Student: A phenylalanine on a strand of the target, the UPF0102 protein DIS77_09290 from Rothia, lies where a minibinder's first helix and first strand both reach it.

The target sequence is: MSRTLTDTTPTQVGRWGEDIALTILRCNSYAMLERNWRPHTEPGSEPIRGEIDLVMIDPEMNLVFVEVKTRSSELFGHPLEAISRDKSRKLRALAYAWSRSHDTQDYRSMRIDAVSICGKPQHFTFEHLTGVA

The starting binder is: PRKVNAQQAFEEILAVQAEIQKEFGGRVRIIVEATKKQSTLDVYASPEVAEKVQAVANAFKVRKNLPITYKATLLSTKRARVHIVLPAVPASEV

Co-folded model of the target and the binder:
């Protein structure tokens, strides 16, 4: 049923960070629409690469695409690293792809946010930056 | 003041964070820390906004009867940090 393989595998660290990010966003009255979304690639079409960590709707009805960065470092937390220009372009393309495949979703505007989480479940820091891309 | 365990301290500090974020939006940058002994906020803002952030923290402290403390530190003429702390006790003491 439930299984714990190791404390610090990259996959387990990433999932833990996404769970924390979701908890935080829900406390701020965001609602989740999607998690770990990948665009569908039709046979014979160019693949669209990457995924969106979280798709949320905020209390103002804005569609929010959230990039979650998790580090399991024991170093005391420090400010969120900036999203590179290449990553920003990729996230915008993914957000557009999502909105086109969900054209009935009602929303006021779209934005891309980042959440940085650093540490471990018993001692971590986090920061939520809005409109980073 | 009301005693809270680590999970409750985290939930309450997130509620404080949410109120500050809602009121001040992009005028604040907030870092949350969660440990077994406390949860904290570091709120970075202009000195004027930092003063108002302390008022929000104080209102929350009084409303919820929580042992929240807060202190502003001036980092420059245009920047301040408000450190907000909610200590936690062991679950057996709640």
């Amino acid at each position: 049923m439930s299984r714990t393989l190791t404390d610090t595998t990259p996959t387990q660290v990433g999932r833990w960070g996404e769970d924390i990010a979701l908890t935080i966003l829900r406390c701020n009255s965001y609602a989740m629409l999607e998690r770990n979304w990948r665009p569908h690639t039709e046979p014979g079409s160019e693949p669209i690469r990457g995924e969106i960590d979280l798709v949320m709707i905020d209390p103002e009805m804005n569609l929010v695409f959230v990039e979650v960065k998790t580090r399991s470092s024991e170093l005391f937390g420090h400010p969120l690293e900036a999203i590179s220009r290449d990553k920003s372009r990729k996230l915008r393309a993914l957000a557009y792809a999502w909105s086109r495949s969900h054209d009935t979703q009602d929303y006021r505007s779209m934005r891309i946010d980042a959440v940085s989480i650093c540490g471990k479940p018993q001692h971590f820091t986090f920061e939520h930056l809005t409109g980073v891309a | 003041p009301r005693k809270v365990n680590a999970q409750q301290a985290f939930e309450e500090i997130l509620a404080v964070q949410a109120e500050i974020q809602k009121e001040f939006g992009g005028r604040v940058r907030i870092i949350v820390e969660a440990t077994k002994k406390q949860s904290t906020l570091d709120v970075y803002a202009s000195p004027e906004v930092a003063e108002k952030v302390q008022a929000v923290a104080n209102a929350f402290k009084v409303r919820k009867n929580l042992p929240i403390t807060y202190k502003a530190t001036l980092l420059s003429t245009k920047r301040a940090r408000v450190h907000i702390v909610l200590p936690a006790v062991p679950a057996s003491e709640v």

That phenylalanine is the target's Phe126. How should I read the mutations around it?

Tutor: As forecasts. Every structure and every shift in binding here is computed, and none is measured.

Student: Take L14F+Q17N. On the binder's helix, Leu14 rests against the target's Ile24, Cys27 and Phe126, and Gln17 hydrogen-bonds to the target's Asn28.

Tutor: It ranks worse than the start, which remains the running best. No reliable bound arrangement emerges. The ring may be too bulky, or the shorter amide may miss Asn28.

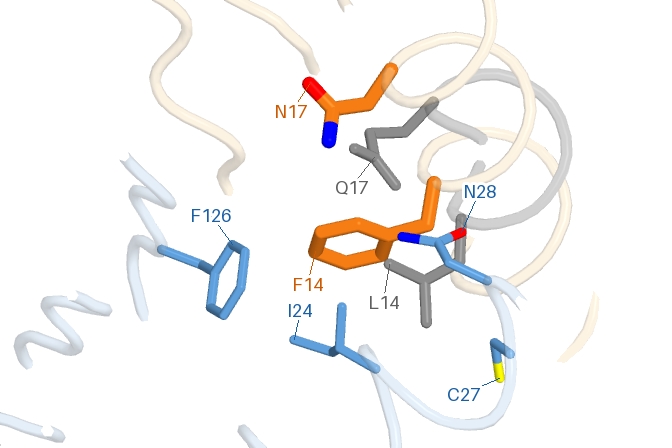
L14F+Q17N, with old side chains in gray, new ones in orange, and the target's Ile24, Cys27, Asn28 and Phe126 in blue. These views use one predicted model apiece and draw its polar contacts as dashes; a bond that most other predictions lack is treated as absent in the text.

Student: What about L14A, trimming that same leucine?

Tutor: It comes out ahead in the prediction and becomes the running best. Ala14 only grazes the target's Ile24 and Asn28, so less bulk probably lets the helix settle more comfortably.

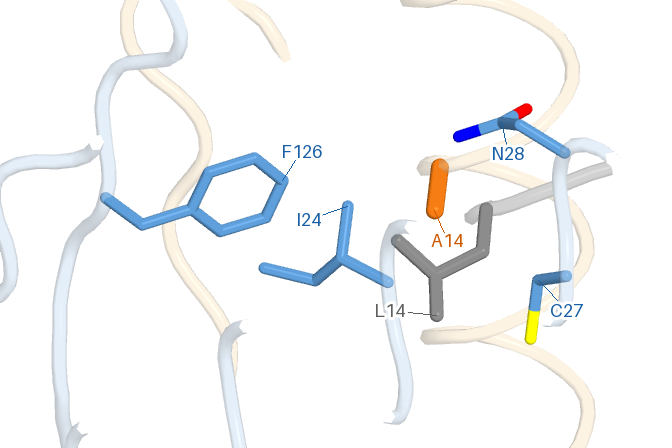
L14A beside the target's Ile24, Cys27, Asn28 and Phe126.

Student: A14K+K36E replaces that alanine and the binder's loop residue Lys36, which leans on the target's Gln122.

Tutor: The calculation strongly disfavors it and cannot place the binder with confidence. Lysine may be too long and charged beside the target's Ile24, though the loop's charge reversal could contribute.

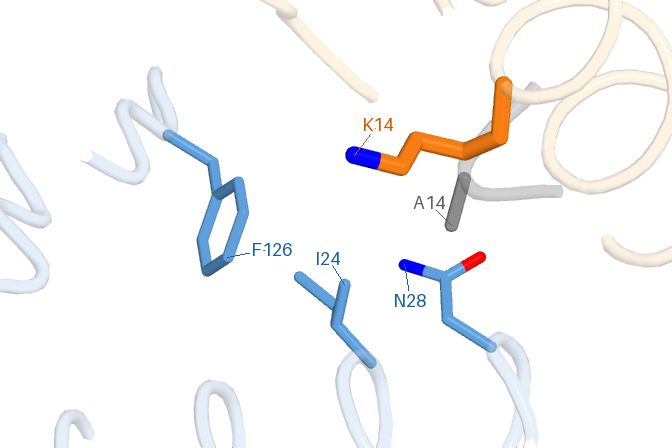
A14K near the target's Ile24, Asn28 and Phe126.

Student: And A15Y+E33V? The binder's Ala15 brushes the target's Asn28, while Glu33, on the binder's strand, hydrogen-bonds to the target's His123 and lies against it and Thr125.

Tutor: This variant underperforms in silico. Tyr15 reaches the target's Cys27, and Val33 keeps Thr125 but loses His123. Valine's side chain cannot hydrogen-bond, which may be the cost, but neither mutation is tested alone.

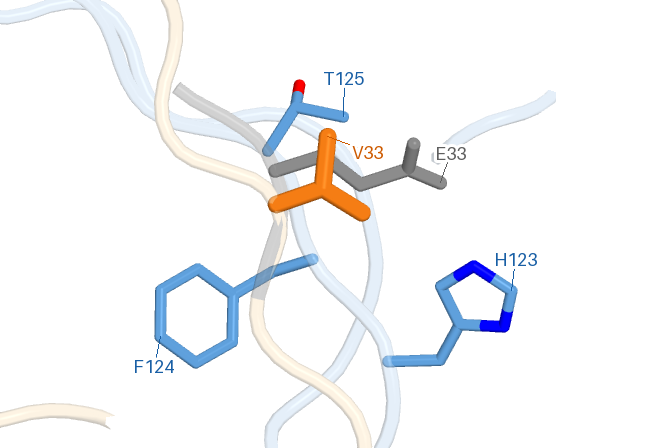
E33V with the target's His123, Phe124 and Thr125.

Student: How does A14Y fare, at alanine's light contact with the target's Ile24 and Asn28?

Tutor: It ranks far worse, with no dependable docking. This isolates binder position 14, which seems to lack room for a large side chain.

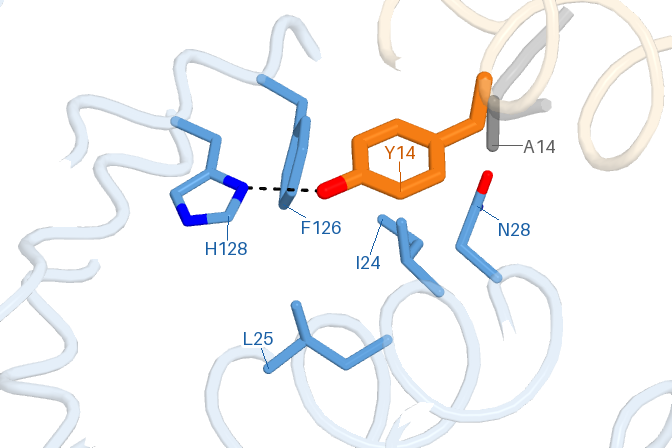
A14Y among the target's Ile24, Leu25, Asn28, Phe126 and His128.

Student: R29E changes an arginine on the binder's strand that forms a salt bridge with the target's Glu127.

Tutor: It is predicted to bind much more weakly, and its placement is uncertain. Glutamate would put two negative charges together, likely turning attraction into repulsion.

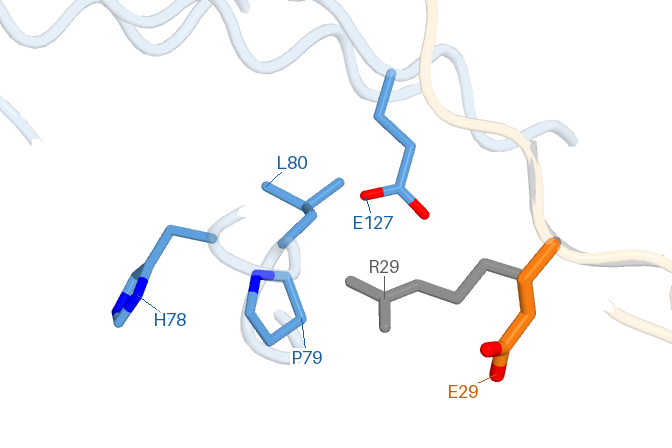
R29E laid onto the earlier design's pose, near the target's His78, Pro79, Leu80 and Glu127.

Student: Consider K22R+I31P. The binder's helix residue Lys22 pairs with the target's Glu60, and its strand residue Ile31 touches the target's Glu127.

Tutor: That comes out behind in the prediction. Arg22 finds no lasting partner, and Pro31 only skims the target's Phe126 and Glu127. The lost salt bridge could matter, as could proline, which lacks a backbone NH and tends to distort strands.

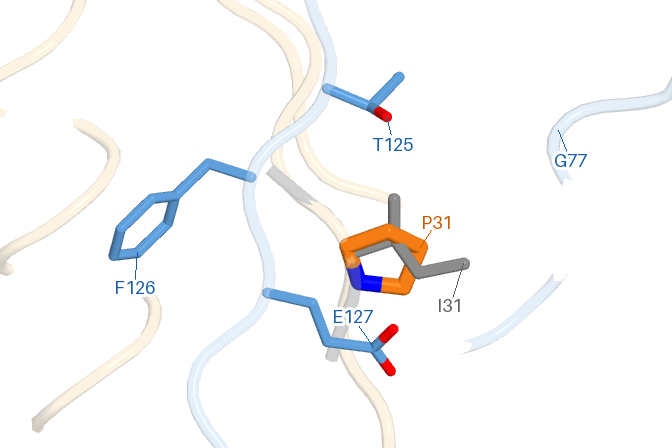
I31P near the target's Gly77, Thr125, Phe126 and Glu127.

Student: A14L+A34G returns leucine to the spot beside the target's Ile24, and alters the binder's Ala34, which sits against the target's Phe124 and shares a backbone hydrogen bond with it.

Tutor: It ranks worse, and the binder shifts. Leu14 meets the target's Thr23 and Ile24, and Gly34 bonds to the backbone of the target's Gln122 instead. The binder's Gln17 and Lys22 gain contacts while its Phe10, Ala18 and Arg29 lose some. A bulkier helix face, a looser strand or both may displace it.

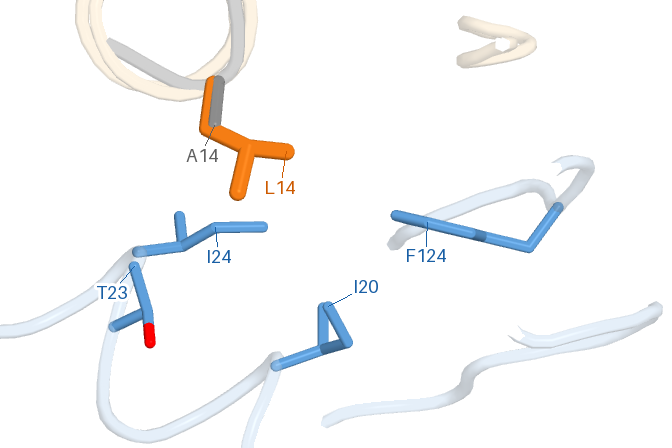
A14L, with the old binder laid onto the new pose, near the target's Ile20, Thr23, Ile24 and Phe124.

Student: What of F10L? On the binder's helix, Phe10 presses against the target's Ile24 and Phe124.

Tutor: The calculation favors it, so it joins L14A in the running best. Leu10 keeps both hydrophobic partners, and the contacts alone don't explain the gain.

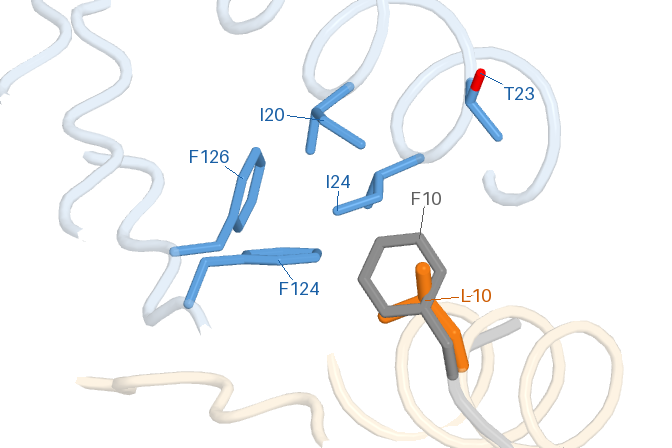
F10L facing the target's Ile20, Thr23, Ile24, Phe124 and Phe126.

Student: A18L+R29L replaces the binder's Ala18, which sits against the target's Asn28, and the arginine paired with the target's Glu127.

Tutor: It falls far behind in the prediction, without a trustworthy complex. Leucine cannot form the salt bridge, and at position 18 it may crowd Asn28. Either could be responsible.

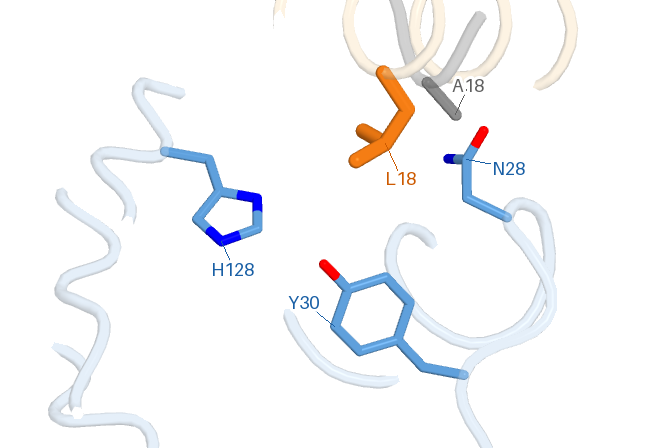
A18L beside the target's Asn28, Tyr30 and His128.

Student: And I31Y+K36S? The binder's Ile31 now lightly touches the target's Thr125, Phe126 and Glu127, and its Lys36 still meets the target's Gln122.

Tutor: This variant underperforms badly in silico, and no convincing binding mode appears. Tyrosine might obstruct the pairing of the strands, or serine might fall short of Gln122.

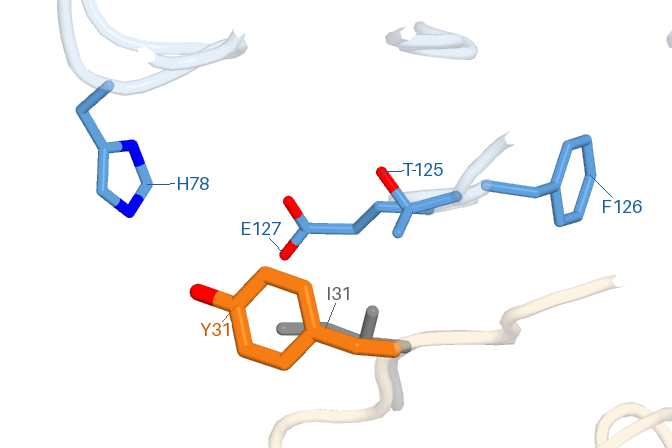
I31Y near the target's His78, Thr125, Phe126 and Glu127.

Student: G26K changes a binder loop glycine that has no consistent contact with the target.

Tutor: It ranks about the same and is not kept. Lys26 finds no partner either, which probably explains the tie, although the binder's Ala14 settles onto the target's Ile24.

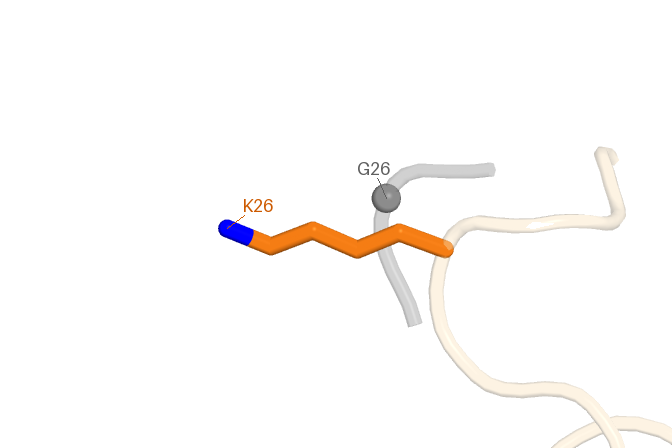
G26K, with no target residue close enough to be drawn.

Student: V32G removes a side chain from the binder's strand. Val32 lies against the target's Phe126, and their backbones share a hydrogen bond.

Tutor: It is predicted to bind more tightly and enters the running best. Gly32 keeps the backbone bond, and the binder's Leu10 now reaches Phe126. Removing valine may give that ring room to meet the helix.

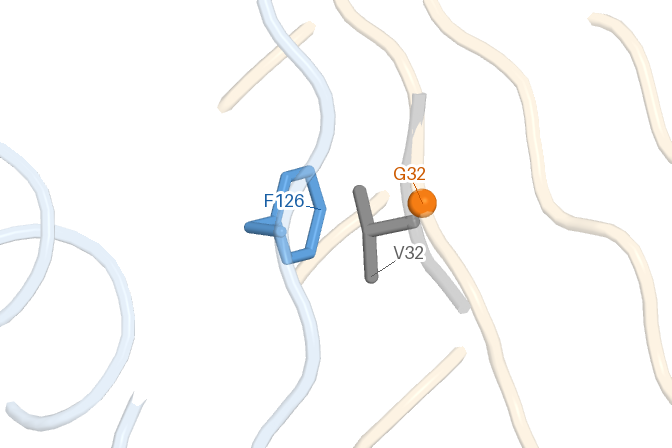
V32G next to the target's Phe126.

Student: What about L10F in this setting, where the binder's Leu10 touches the target's Phe124 and Phe126?

Tutor: The prediction is roughly level, so leucine stays. Phe10 keeps both rings and adds the target's Ile20, Thr23 and Ile24, yet the broader contact brings no clear advantage.

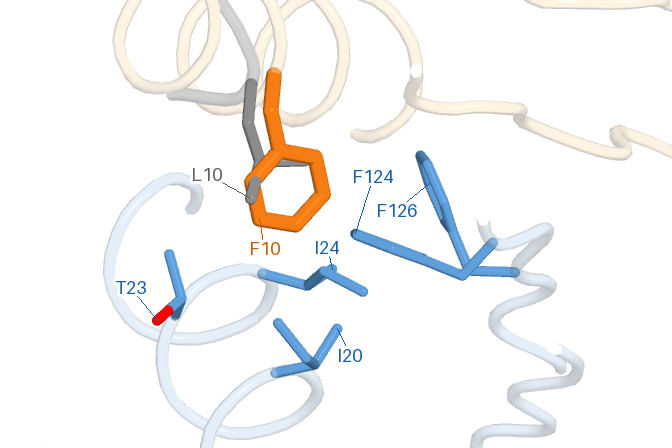
L10F with the target's Ile20, Thr23, Ile24, Phe124 and Phe126.

Student: A15R lengthens a binder helix residue that now just grazes the target's Cys27.

Tutor: The ranking hardly moves, and the running best is unchanged. Arg15 rests on Cys27, perhaps too near the rim of the interface to matter.

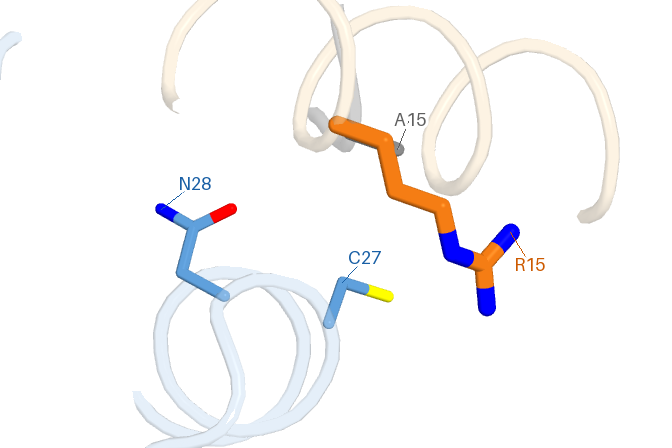
A15R beside the target's Cys27 and Asn28.

Student: L10F+A18G changes the leucine against the target's Phe124 and Phe126, together with the alanine against the target's Asn28.

Tutor: It outperforms the running best in silico, and both mutations are carried forward. Phe10 again spans the hydrophobic patch, while Gly18 scarcely meets Asn28. The binder's Gln17 loses its hydrogen bond to Asn28, but its Gln21 now bonds to the backbone and side chain of the target's His128 and touches Thr130. Since L10F alone is neutral, A18G seems to make the difference, possibly in concert with the ring, by letting the helix sit closer.

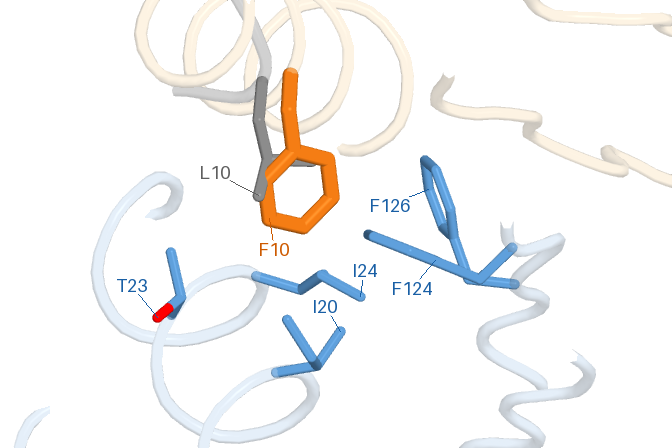
L10F amid the target's Ile20, Thr23, Ile24, Phe124 and Phe126.

Student: R29K swaps one positive residue for another at the salt bridge with the target's Glu127.

Tutor: The calculation has no real preference, so arginine stays. Lys29 only brushes Glu127, which suggests that a nearby positive charge matters more than an exact bridge.

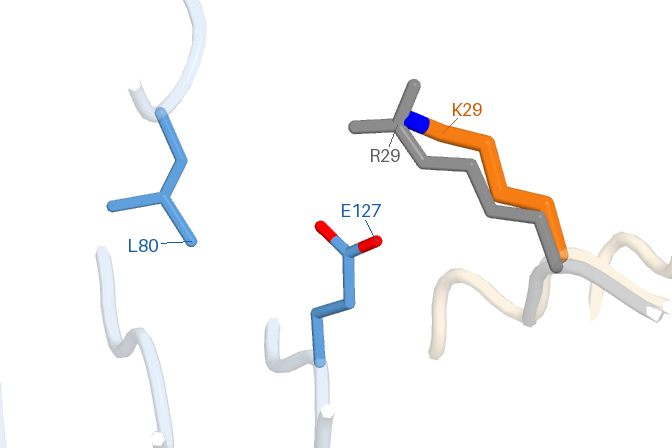
R29K near the target's Leu80 and Glu127.

Student: Which design is best overall?

Tutor: The one carrying L14A+A18G+V32G, with position 10 back at phenylalanine. It ranks far better than the start, and its interface is predicted with confidence.

Its sequence is: PRKVNAQQAFEEIAAVQGEIQKEFGGRVRIIGEATKKQSTLDVYASPEVAEKVQAVANAFKVRKNLPITYKATLLSTKRARVHIVLPAVPASEV

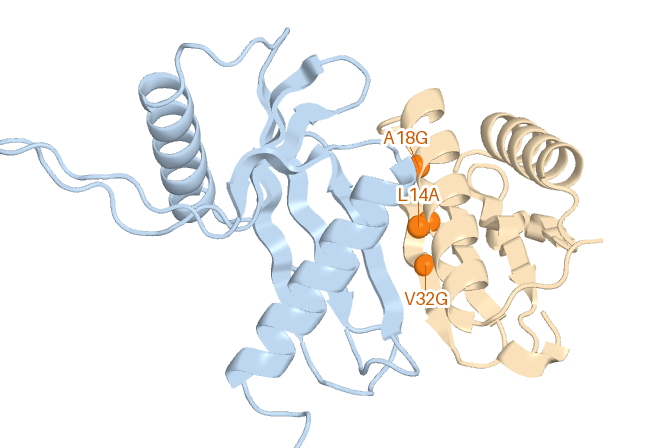
The whole final complex, with the target in pale blue, the binder in pale orange and side chains that differ from the start as orange spheres.

Student: So what does this target want from a binder?

Tutor: The predictions favor a strand paired with the target's own, through backbone bonds from binder Gly32 to target Phe126 and from binder Ala34 to target Phe124. They also favor a hydrophobic residue at binder position 10, either leucine or phenylalanine, on the patch around those rings and the target's Ile24. Small residues do best at binder positions 14, 18 and 32.

Around that core, the preferred design holds a positive charge at binder position 29, near the target's Glu127. Its Gln21, Lys22, Glu33 and Lys36 meet the target's His128, Glu60, His123 and Gln122 respectively, though none of these is tested alone.

The calculation most clearly disfavors bulk at binder position 14 and a negative charge at 29. Proline or tyrosine at 31, leucine at 18 and glycine at 34 are also suspect, but only on the evidence of paired mutations.